# Tuning a minibinder against bacterial 5'-nucleotidase

The target is a bacterial 5'-nucleotidase, and the binder is an 89-residue minibinder.

Target sequence: MPYPIEEKLVVGISSNALFDLRTEDEIFKNEGLEEYRKYQVDNKAIVLEKGVGFPFIKRFLNINKIYSKEQPVEVVLLSRNSPETGVRIFNSIREYDLDITRAAFMSGGSAVNYIPAFNISLFLAMHEDDVKA

Starting binder sequence: LLYFVPVANPNTDYELEESDEGSLDDEDIVTGVAEIDDVEQTITMKFDNVKIVNGILHLPMRLVVVLKDKKTGEKKTKTYTLRFTQRIN

Structure prediction before any mutation:
């Protein structure tokens, strides 16, 4: 039996655009991976601060509240962060009540392969490298 | 800086227009501010008449991007009109 094909306007957002990860990035840069992992574990229950892209994502998701039957927009997260940061990212998504249910963790790779795989029509990113494709 | 990157795919069409001038009225706008080094970026966005007609989502949006040089105070403004159409059946 065929499943319905989901046809939605897909907005992709990088995790460092959705959330402010500057503190965590500084720890990684200045103190290295081991201190970064400890910080993320010690702070896993603390909600990440809103990033520059957060209000825009909220506005896109609000379309689904207006067209609640159709749900015409989908937001997907593209993250280059480690698994430890992934836990905090998902906890923060839940705490902000964001309807973001799909994510890819690229292990520091480029978004270039994931944009077609998710049928992304609009991508919000903080890094030029993520848009070079 | 924050980038909005439209991407063509078989299910979505979009139209993009640019202008060197423009502003948005204050109602139903959303604003984000980013900075790097001596550059401050302000992005203001508004959706226009969003609608679904015959299984097609029409999502027109306007963006005003202001780049400010924090050393000189010089500003450059670009206005983008981006209109998506997406089949949703």
């Amino acid at each position: 039996m065929p499943y319905p094909i989901e046809e939605k306007l897909v907005v992709g957002i990088s995790s460092n655009a959705l959330f402010d990860l500057r503190t965590e990035d500084e720890i990684f840069k200045n103190e290295g991976l081991e201190e970064y992992r400890k910080y993320q574990v010690d702070n896993k229950a603390i909600v990440l601060e809103k990033g520059v892209g957060f209000p825009f994502i909220k506005r896109f998701l609000n379309i689904n509240k207006i067209y609640s039957k159709e749900q015409p927009v989908e937001v997907v997260l593209l993250s280059r962060n480690s698994p430890e940061t992934g836990v905090r990212i998902f906890n923060s998504i839940r705490e902000y009540d964001l309807d973001i249910t799909r994510a890819a963790f690229m292990s520091g790779g480029s978004a270039v392969n994931y944009i077609p795989a998710f049928n992304i029509s609009l991508f919000l990113a903080m890094h030029e490298d993520d848009v070079k494709a | 800086l924050l980038y909005f990157v439209p991407v063509a795919n078989p299910n979505t069409d979009y139209e993009l227009e640019e202008s060197d001038e423009g502003s948005l009225d204050d109602e139903d706008i959303v604003t984000g501010v980013a900075e790097i080094d001596d550059v401050e970026q302000t992005i203001t966005m508004k959706f226009d008449n969003v609608k679904i007609v015959n299984g097609i989502l029409h999502l027109p949006m306007r963006l005003v991007v202001v780049l400010k040089d924090k050393k000189t105070g010089e500003k450059k403004t670009k206005t983008y009109t981006l209109r998506f159409t997406q089949r949703i059946n």

All the structures and binding outcomes described here were computed by models; none was measured in a laboratory.

## I29->T, V30->D, K68->E

This candidate put threonine at I29 in a loop, aspartate at V30 on strand 3, and glutamate at K68 on strand 6. It was predicted to bind about as well as the starting design, so the start remained the running best. V30 had packed on the target's P55, F56 and R59. D30 kept the first two contacts and formed a salt bridge with R59, as did the binder's own D28. An acid suits the positive charge of R59, but any gain was not visible in this combination. Position 29 only grazed R59 with either residue, and position 68 had no steady contact with the target.

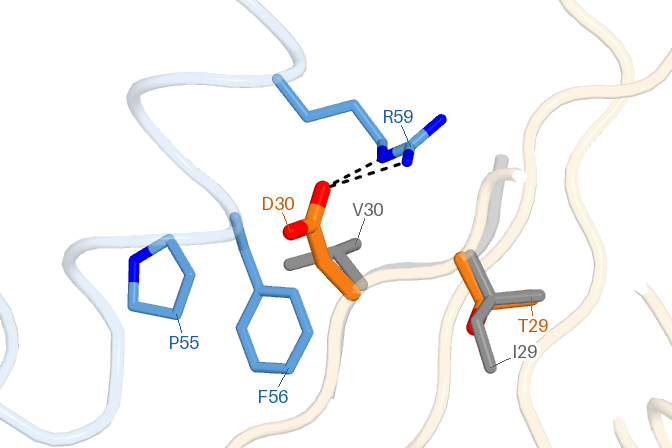
Close-up of V30->D and I29->T near target residues P55, F56 and R59, with the old side chains in gray, the new ones in orange and the target in blue. Here and below, any dashes link polar atoms that lie close in one sampled model; the description keeps to bonds found in a majority of the models.

## F4->A, D28->L, F47->Y

Here the swaps were alanine for F4 on strand 1, leucine for D28 in a loop, and tyrosine for F47 on strand 4. The model ranked the candidate lower than the running best, which was still the start. F4 had packed on the target's F56, L122 and L124, whereas A4 made only glancing contact with that strand. L28 packed on R59 but gave up the backbone H-bond that D28 had made to it. Y47 still packed on R59, F60 and I63. The lost bulk at position 4 is a plausible cause, though the three swaps were not separated.

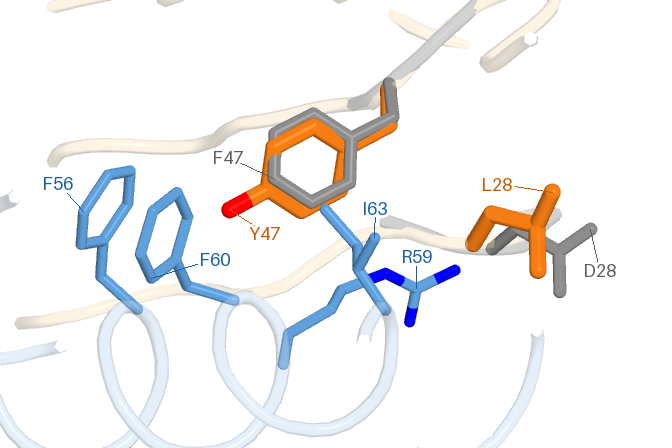
Close-up of F47->Y and D28->L, with target residues F56, R59, F60 and I63.

## V5->Y, L59->F

Tyrosine replaced V5 on strand 1, and phenylalanine replaced L59 on strand 6. Predicted affinity was essentially unchanged, and the start was kept. Y5 preserved the backbone pairing with the target's F123 and the packing on F123 and V131. F59 still packed on F60 and I63 and also reached L9. Both swaps exchanged one hydrophobic side chain for a larger, aromatic one with similar contacts, which fits the flat result.

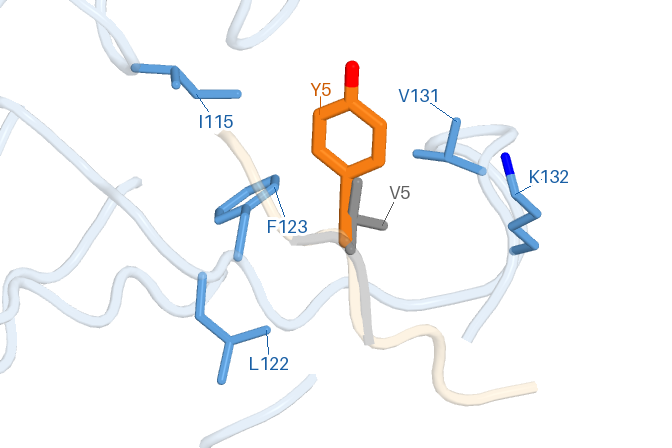
Close-up of V5->Y, with target residues I115, L122, F123, V131 and K132.

## V5->K, V30->D, I36->K

This candidate placed lysine at V5, aspartate at V30, and lysine at I36 on strand 3. By the model, it was more likely to bind than the start, and it became the running best with all three swaps carried forward. K5 kept the backbone pairing with the target's F123 and the packing on V131, and its side chain added an H-bond to the backbone of V131. D30 again formed a salt bridge with R59, joined by D28. Residue 36 had no steady contact with the target before or after. The new polar and charged contacts probably helped, but their shares cannot be divided.

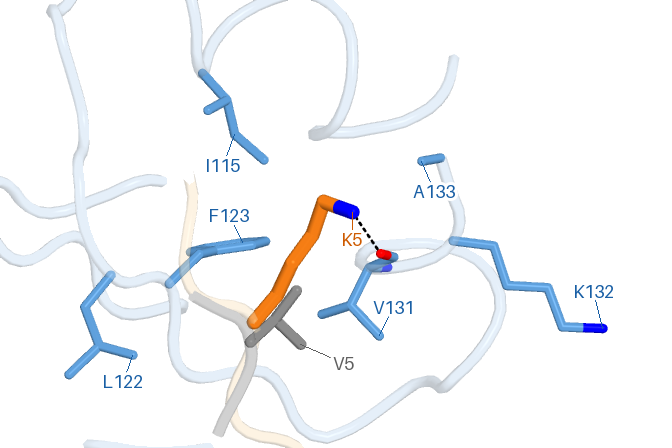
Close-up of V5->K, with target residues I115, L122, F123, V131, K132 and A133.

## I29->T, D37->G

Two loop positions changed: I29 to threonine and D37 to glycine. The candidate was computed to be favorable, ranking higher than the running best and replacing it, so T29 and G37 were carried forward. The contacts do not explain why. Position 29 still only grazed the target's R59, position 37 touched nothing steadily, and the binder's F4 even lost its packing on F56 and L124.

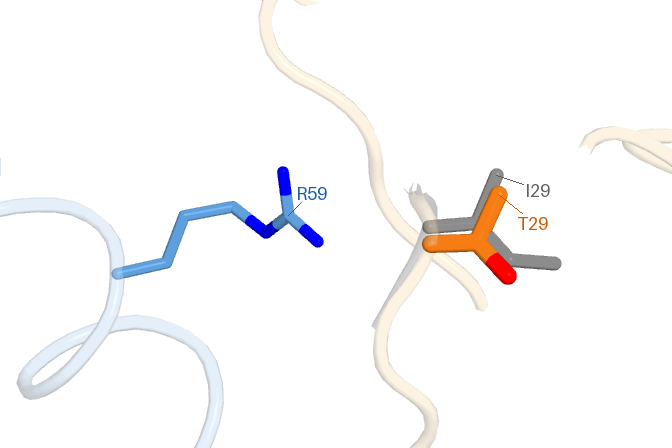
Close-up of I29->T, with target residue R59.

## V7->I, G32->A

Isoleucine went in at V7, in the loop after strand 1, and alanine at G32 on strand 3. Together they were expected to hurt binding, and the running best stood. I7 kept the backbone H-bond with the target's S121 and the packing on I115 and S121, and it added I120. A32 packed on V52 and F56, which G32 had hardly met. More contact did not mean a better rank; the added bulk may fit poorly at one or both sites. The binder's N11 also lost its side-chain H-bond to the backbone of E6.

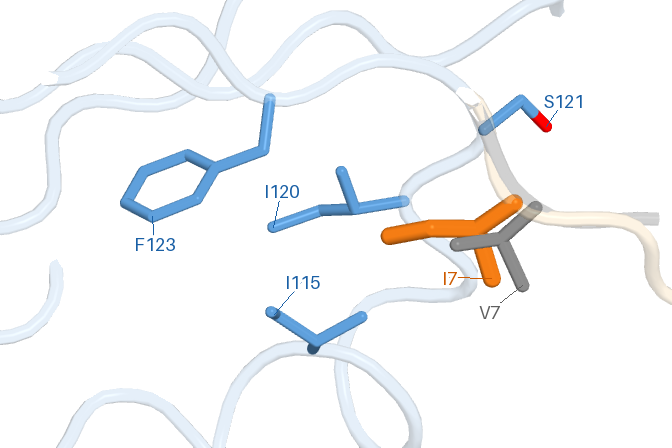
Close-up of V7->I, with target residues I115, I120, S121 and F123.

## K5->L, K51->L

Leucine replaced two lysines, K5 on strand 1 and K51 on strand 5. The model placed this candidate below the running best, which was retained. L5 still paired with the target's F123 through its backbone and packed on V131, but the H-bond from the K5 side chain to the backbone of A133 was gone. Leucine's side chain cannot form H-bonds, a likely part of the loss. Residue 51 only brushed Y67 in both versions.

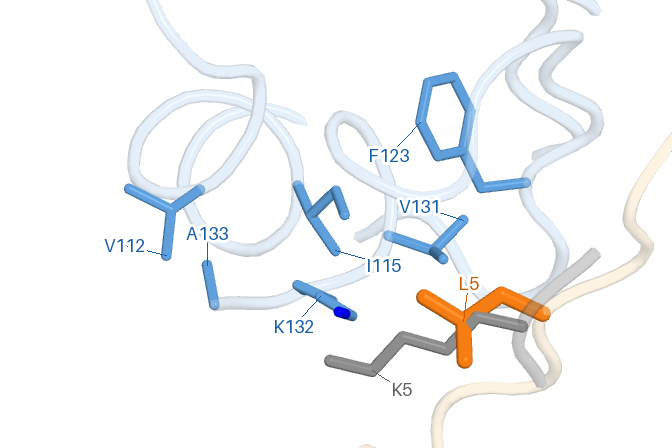
Close-up of K5->L, with target residues V112, I115, F123, V131, K132 and A133.

## K5->Y, V7->I

Tyrosine took the place of K5, and isoleucine that of V7. Predicted affinity was lower, leaving the running best in place. Y5 kept the backbone pairing with the target's F123 and packed on that residue, but lost the packing on V131 and the side-chain H-bond to the backbone of A133. I7 again added I120 to its contacts. Losing the lysine's polar contact may have mattered, though the swap at position 7 clouds the reading.

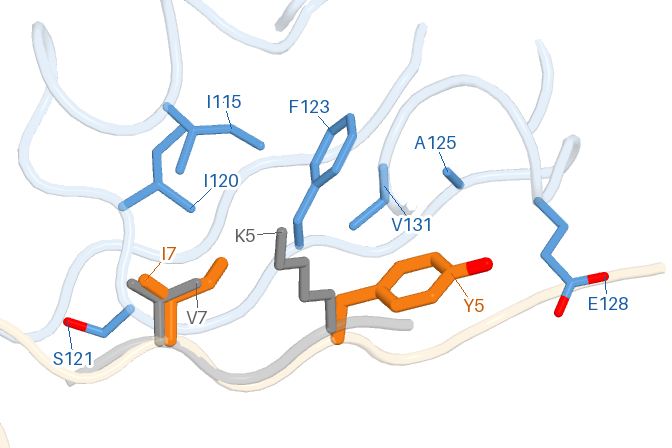
Close-up of K5->Y and V7->I, with target residues I115, I120, S121, F123, A125, E128 and V131.

## N11->H, L59->E

Histidine replaced N11 in a loop, and glutamate replaced L59 on strand 6. This candidate was less likely to bind, by the model, and was not adopted. In the running best, L59 packed on the target's L9, F60 and I63; E59 lost F60. A charged side chain is poorly suited to such a greasy patch, which probably contributed. H11 packed on E6 but no longer made the side-chain H-bond to its backbone that N11 had made.

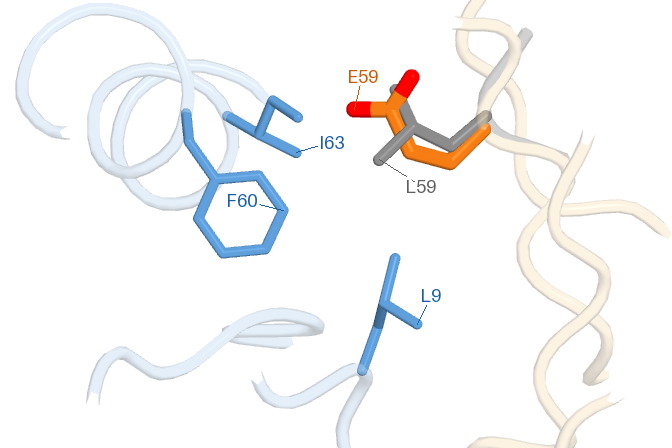
Close-up of L59->E, with target residues L9, F60 and I63.

## Y3->R, K5->S, F84->G

The swaps were arginine for Y3 and serine for K5, both on strand 1, and glycine for F84 on strand 7. The result was computed to be unfavorable, and the running best was unchanged. R3 and S5 kept their backbone pairing with the target's A125 and F123. However, R3 lost the packing on M126, E128 and V131, and S5 lost every side-chain contact K5 had made. G84 dropped the packing on L9, S121 and L122. The broad loss of side-chain size is the likeliest reason, with no single swap to blame.

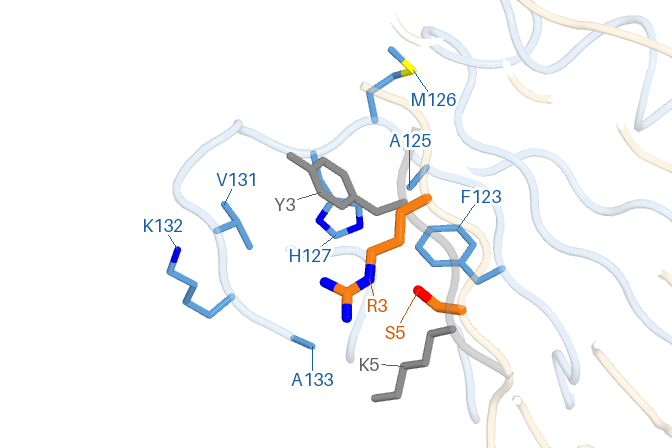
Close-up of Y3->R and K5->S, with target residues F123, A125, M126, H127, V131, K132 and A133.

## K5->R, N9->S, M61->R

Arginine replaced K5 and M61, the latter on strand 6, while serine replaced N9 in a loop. Predicted affinity was far lower, and the running best held. R5 closely resembled the lysine: it kept the backbone pairing with the target's F123 and the packing on V131, and its side chain made an H-bond to the backbone of V131 instead of A133. S9 lost the H-bond N9 had made to S121, and R61 packed on F60 where M61 had packed on F56. A charge placed among aromatic residues may explain much of the drop, but the swaps were not tested apart.

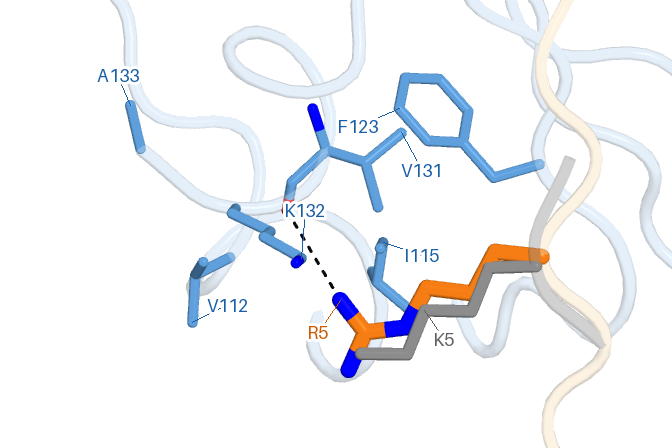
Close-up of K5->R, with target residues V112, I115, F123, V131, K132 and A133.

## L1->M, K68->E

Methionine replaced L1 at the start of the chain, and glutamate replaced K68 on strand 6. This candidate ranked higher than the running best in the predictions and took over, carrying both swaps forward. The contacts offer no clear reason: residue 1 only skimmed the target around A125 and M126 in either form, and residue 68 had no steady contact.

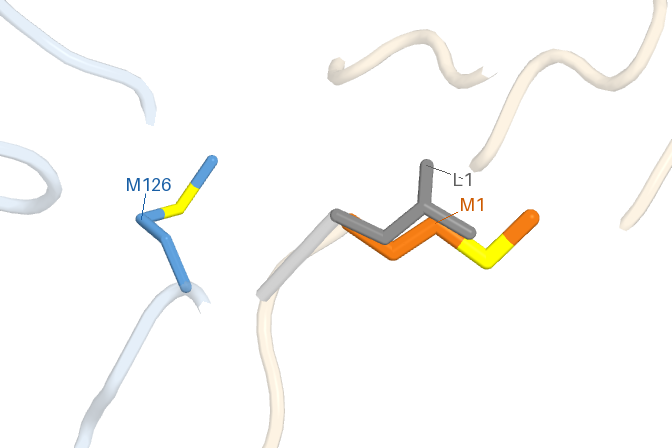
Close-up of L1->M, with target residue M126.

## V7->E, S23->E

Glutamate was placed at V7 and at S23, both in loops. The pair was expected to hurt, and the running best was kept. E7 retained V7's contacts, packing on the target's I115 and S121 and keeping the backbone H-bond with S121. Position 23 had no steady contact. A charge against the hydrophobic I115 is a reasonable suspect, even though the list of contacts barely changed.

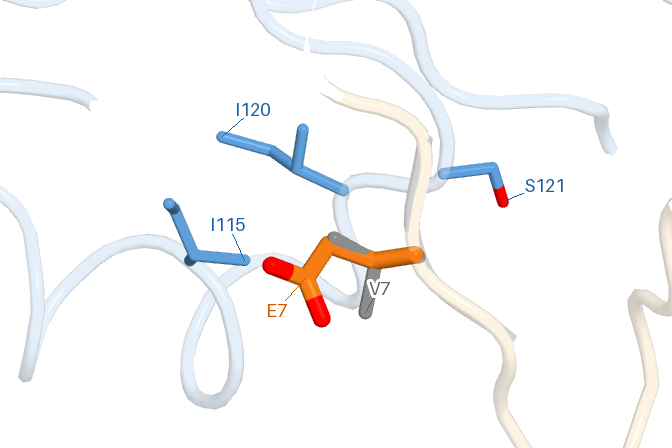
Close-up of V7->E, with target residues I115, I120 and S121.

## K5->V, T29->I, D30->V

This candidate returned three positions to their starting residues: valine at 5, isoleucine at 29 and valine at 30. The model ranked it far lower than the running best, which survived. V5 kept the backbone pairing with the target's F123 and the packing on V131, but lost the lysine side chain's H-bonds to the backbones of V131 and A133. V30 packed on P55, F56 and R59 without a salt bridge, and D28 lost its salt bridge to R59 too. I29 gained a backbone H-bond to R59. Losing the polar and charged contacts together is the likeliest cause.

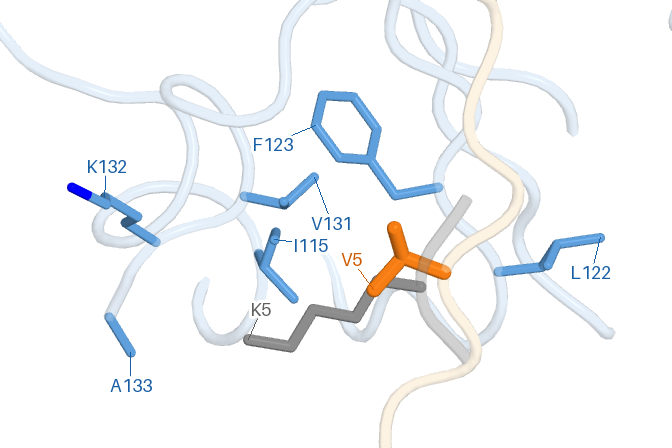
Close-up of K5->V, with target residues I115, L122, F123, V131, K132 and A133.

## Y3->I, T29->Y

Isoleucine replaced Y3 on strand 1, and tyrosine replaced T29 in its loop. By the model, the candidate was less likely to bind, and it was set aside. I3 kept the backbone pairing with the target's A125 and the packing on H127 and E128, but lost M126 and V131. Y29 gained packing on P55 and R59, which was not enough to compensate. The smaller, non-aromatic side chain at position 3 probably covers less of the target.

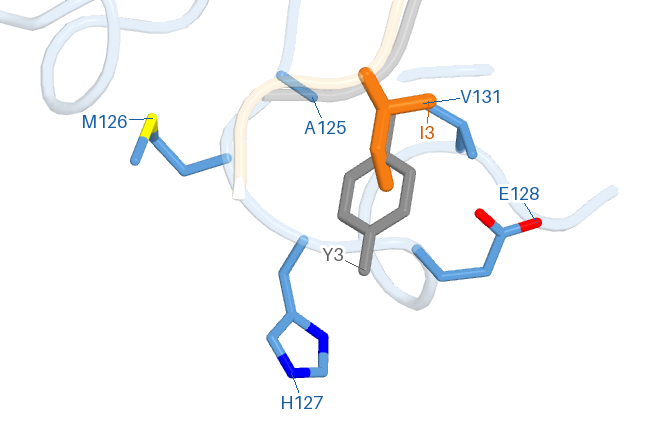
Close-up of Y3->I, with target residues A125, M126, H127, E128 and V131.

## T12->Q, F47->Y

Glutamine replaced T12 on strand 2, and tyrosine replaced F47 on strand 4. Predicted affinity fell, so the running best was not displaced. Q12 kept the H-bond to the target's S121 and added packing on L9. Y47 kept R59 but lost F60 and I63. The extra polarity of tyrosine may sit badly in this greasy region, though the binder's L2, N9 and D28 lost contacts as well.

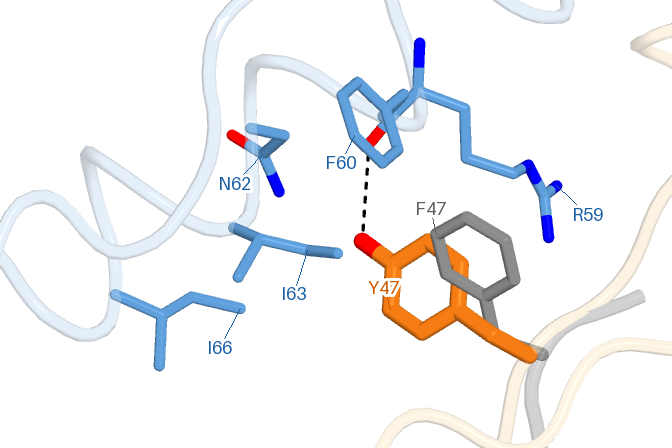
Close-up of F47->Y, with target residues R59, F60, N62, I63 and I66.

## The overall best

The best design by prediction was the L1->M, K68->E candidate. Relative to the start it carries L1->M, V5->K, I29->T, V30->D, I36->K, D37->G and K68->E, and it is computed to rank far higher.

Final binder sequence: MLYFKPVANPNTDYELEESDEGSLDDEDTDTGVAEKGDVEQTITMKFDNVKIVNGILHLPMRLVVVLEDKKTGEKKTKTYTLRFTQRIN

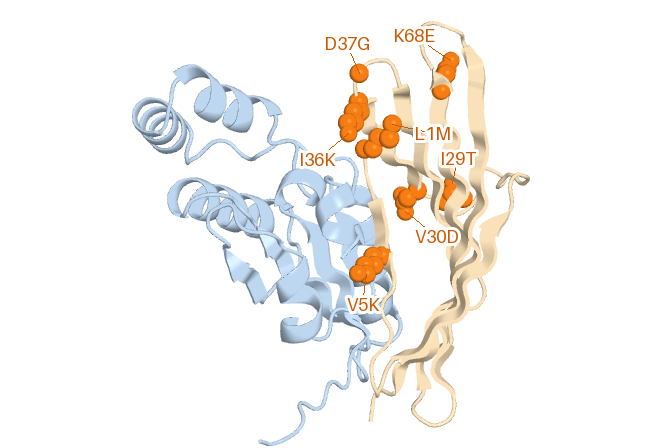
The whole final complex, with the target in pale blue, the binder in pale orange, and side chains that differ from the start shown as orange spheres.

## What this target wants from a binder

The predictions favor a first strand that pairs through its backbone with the target's A125 and F123 and carries well-chosen side chains. Position 3 favors tyrosine; arginine and isoleucine both appeared in lower-ranked candidates. Position 5 favors lysine, which can pack on V131 and H-bond to the backbone at the target's end. Tyrosine, leucine, serine, arginine and valine all ranked lower in its place, always alongside other swaps. Position 7 favors valine over isoleucine or glutamate.

Near the target's R59, acids at positions 28 and 30 are favored, most clearly when combined with K5. Around F56, F60, I63 and L9, the binder should present hydrophobic side chains: F47, L59 and M61, with F4 and F84 filling the neighboring surface by L122. Phenylalanine at 59 looked tolerable.

The predictions advise against putting charge into these greasy patches, shrinking large side chains there, or assuming that more contact means better binding. The swaps at 1, 29, 36, 37 and 68 came along with improvements that the contacts do not explain, so they are weaker lessons. Most swaps were tested in groups, so the advice for any single position remains tentative.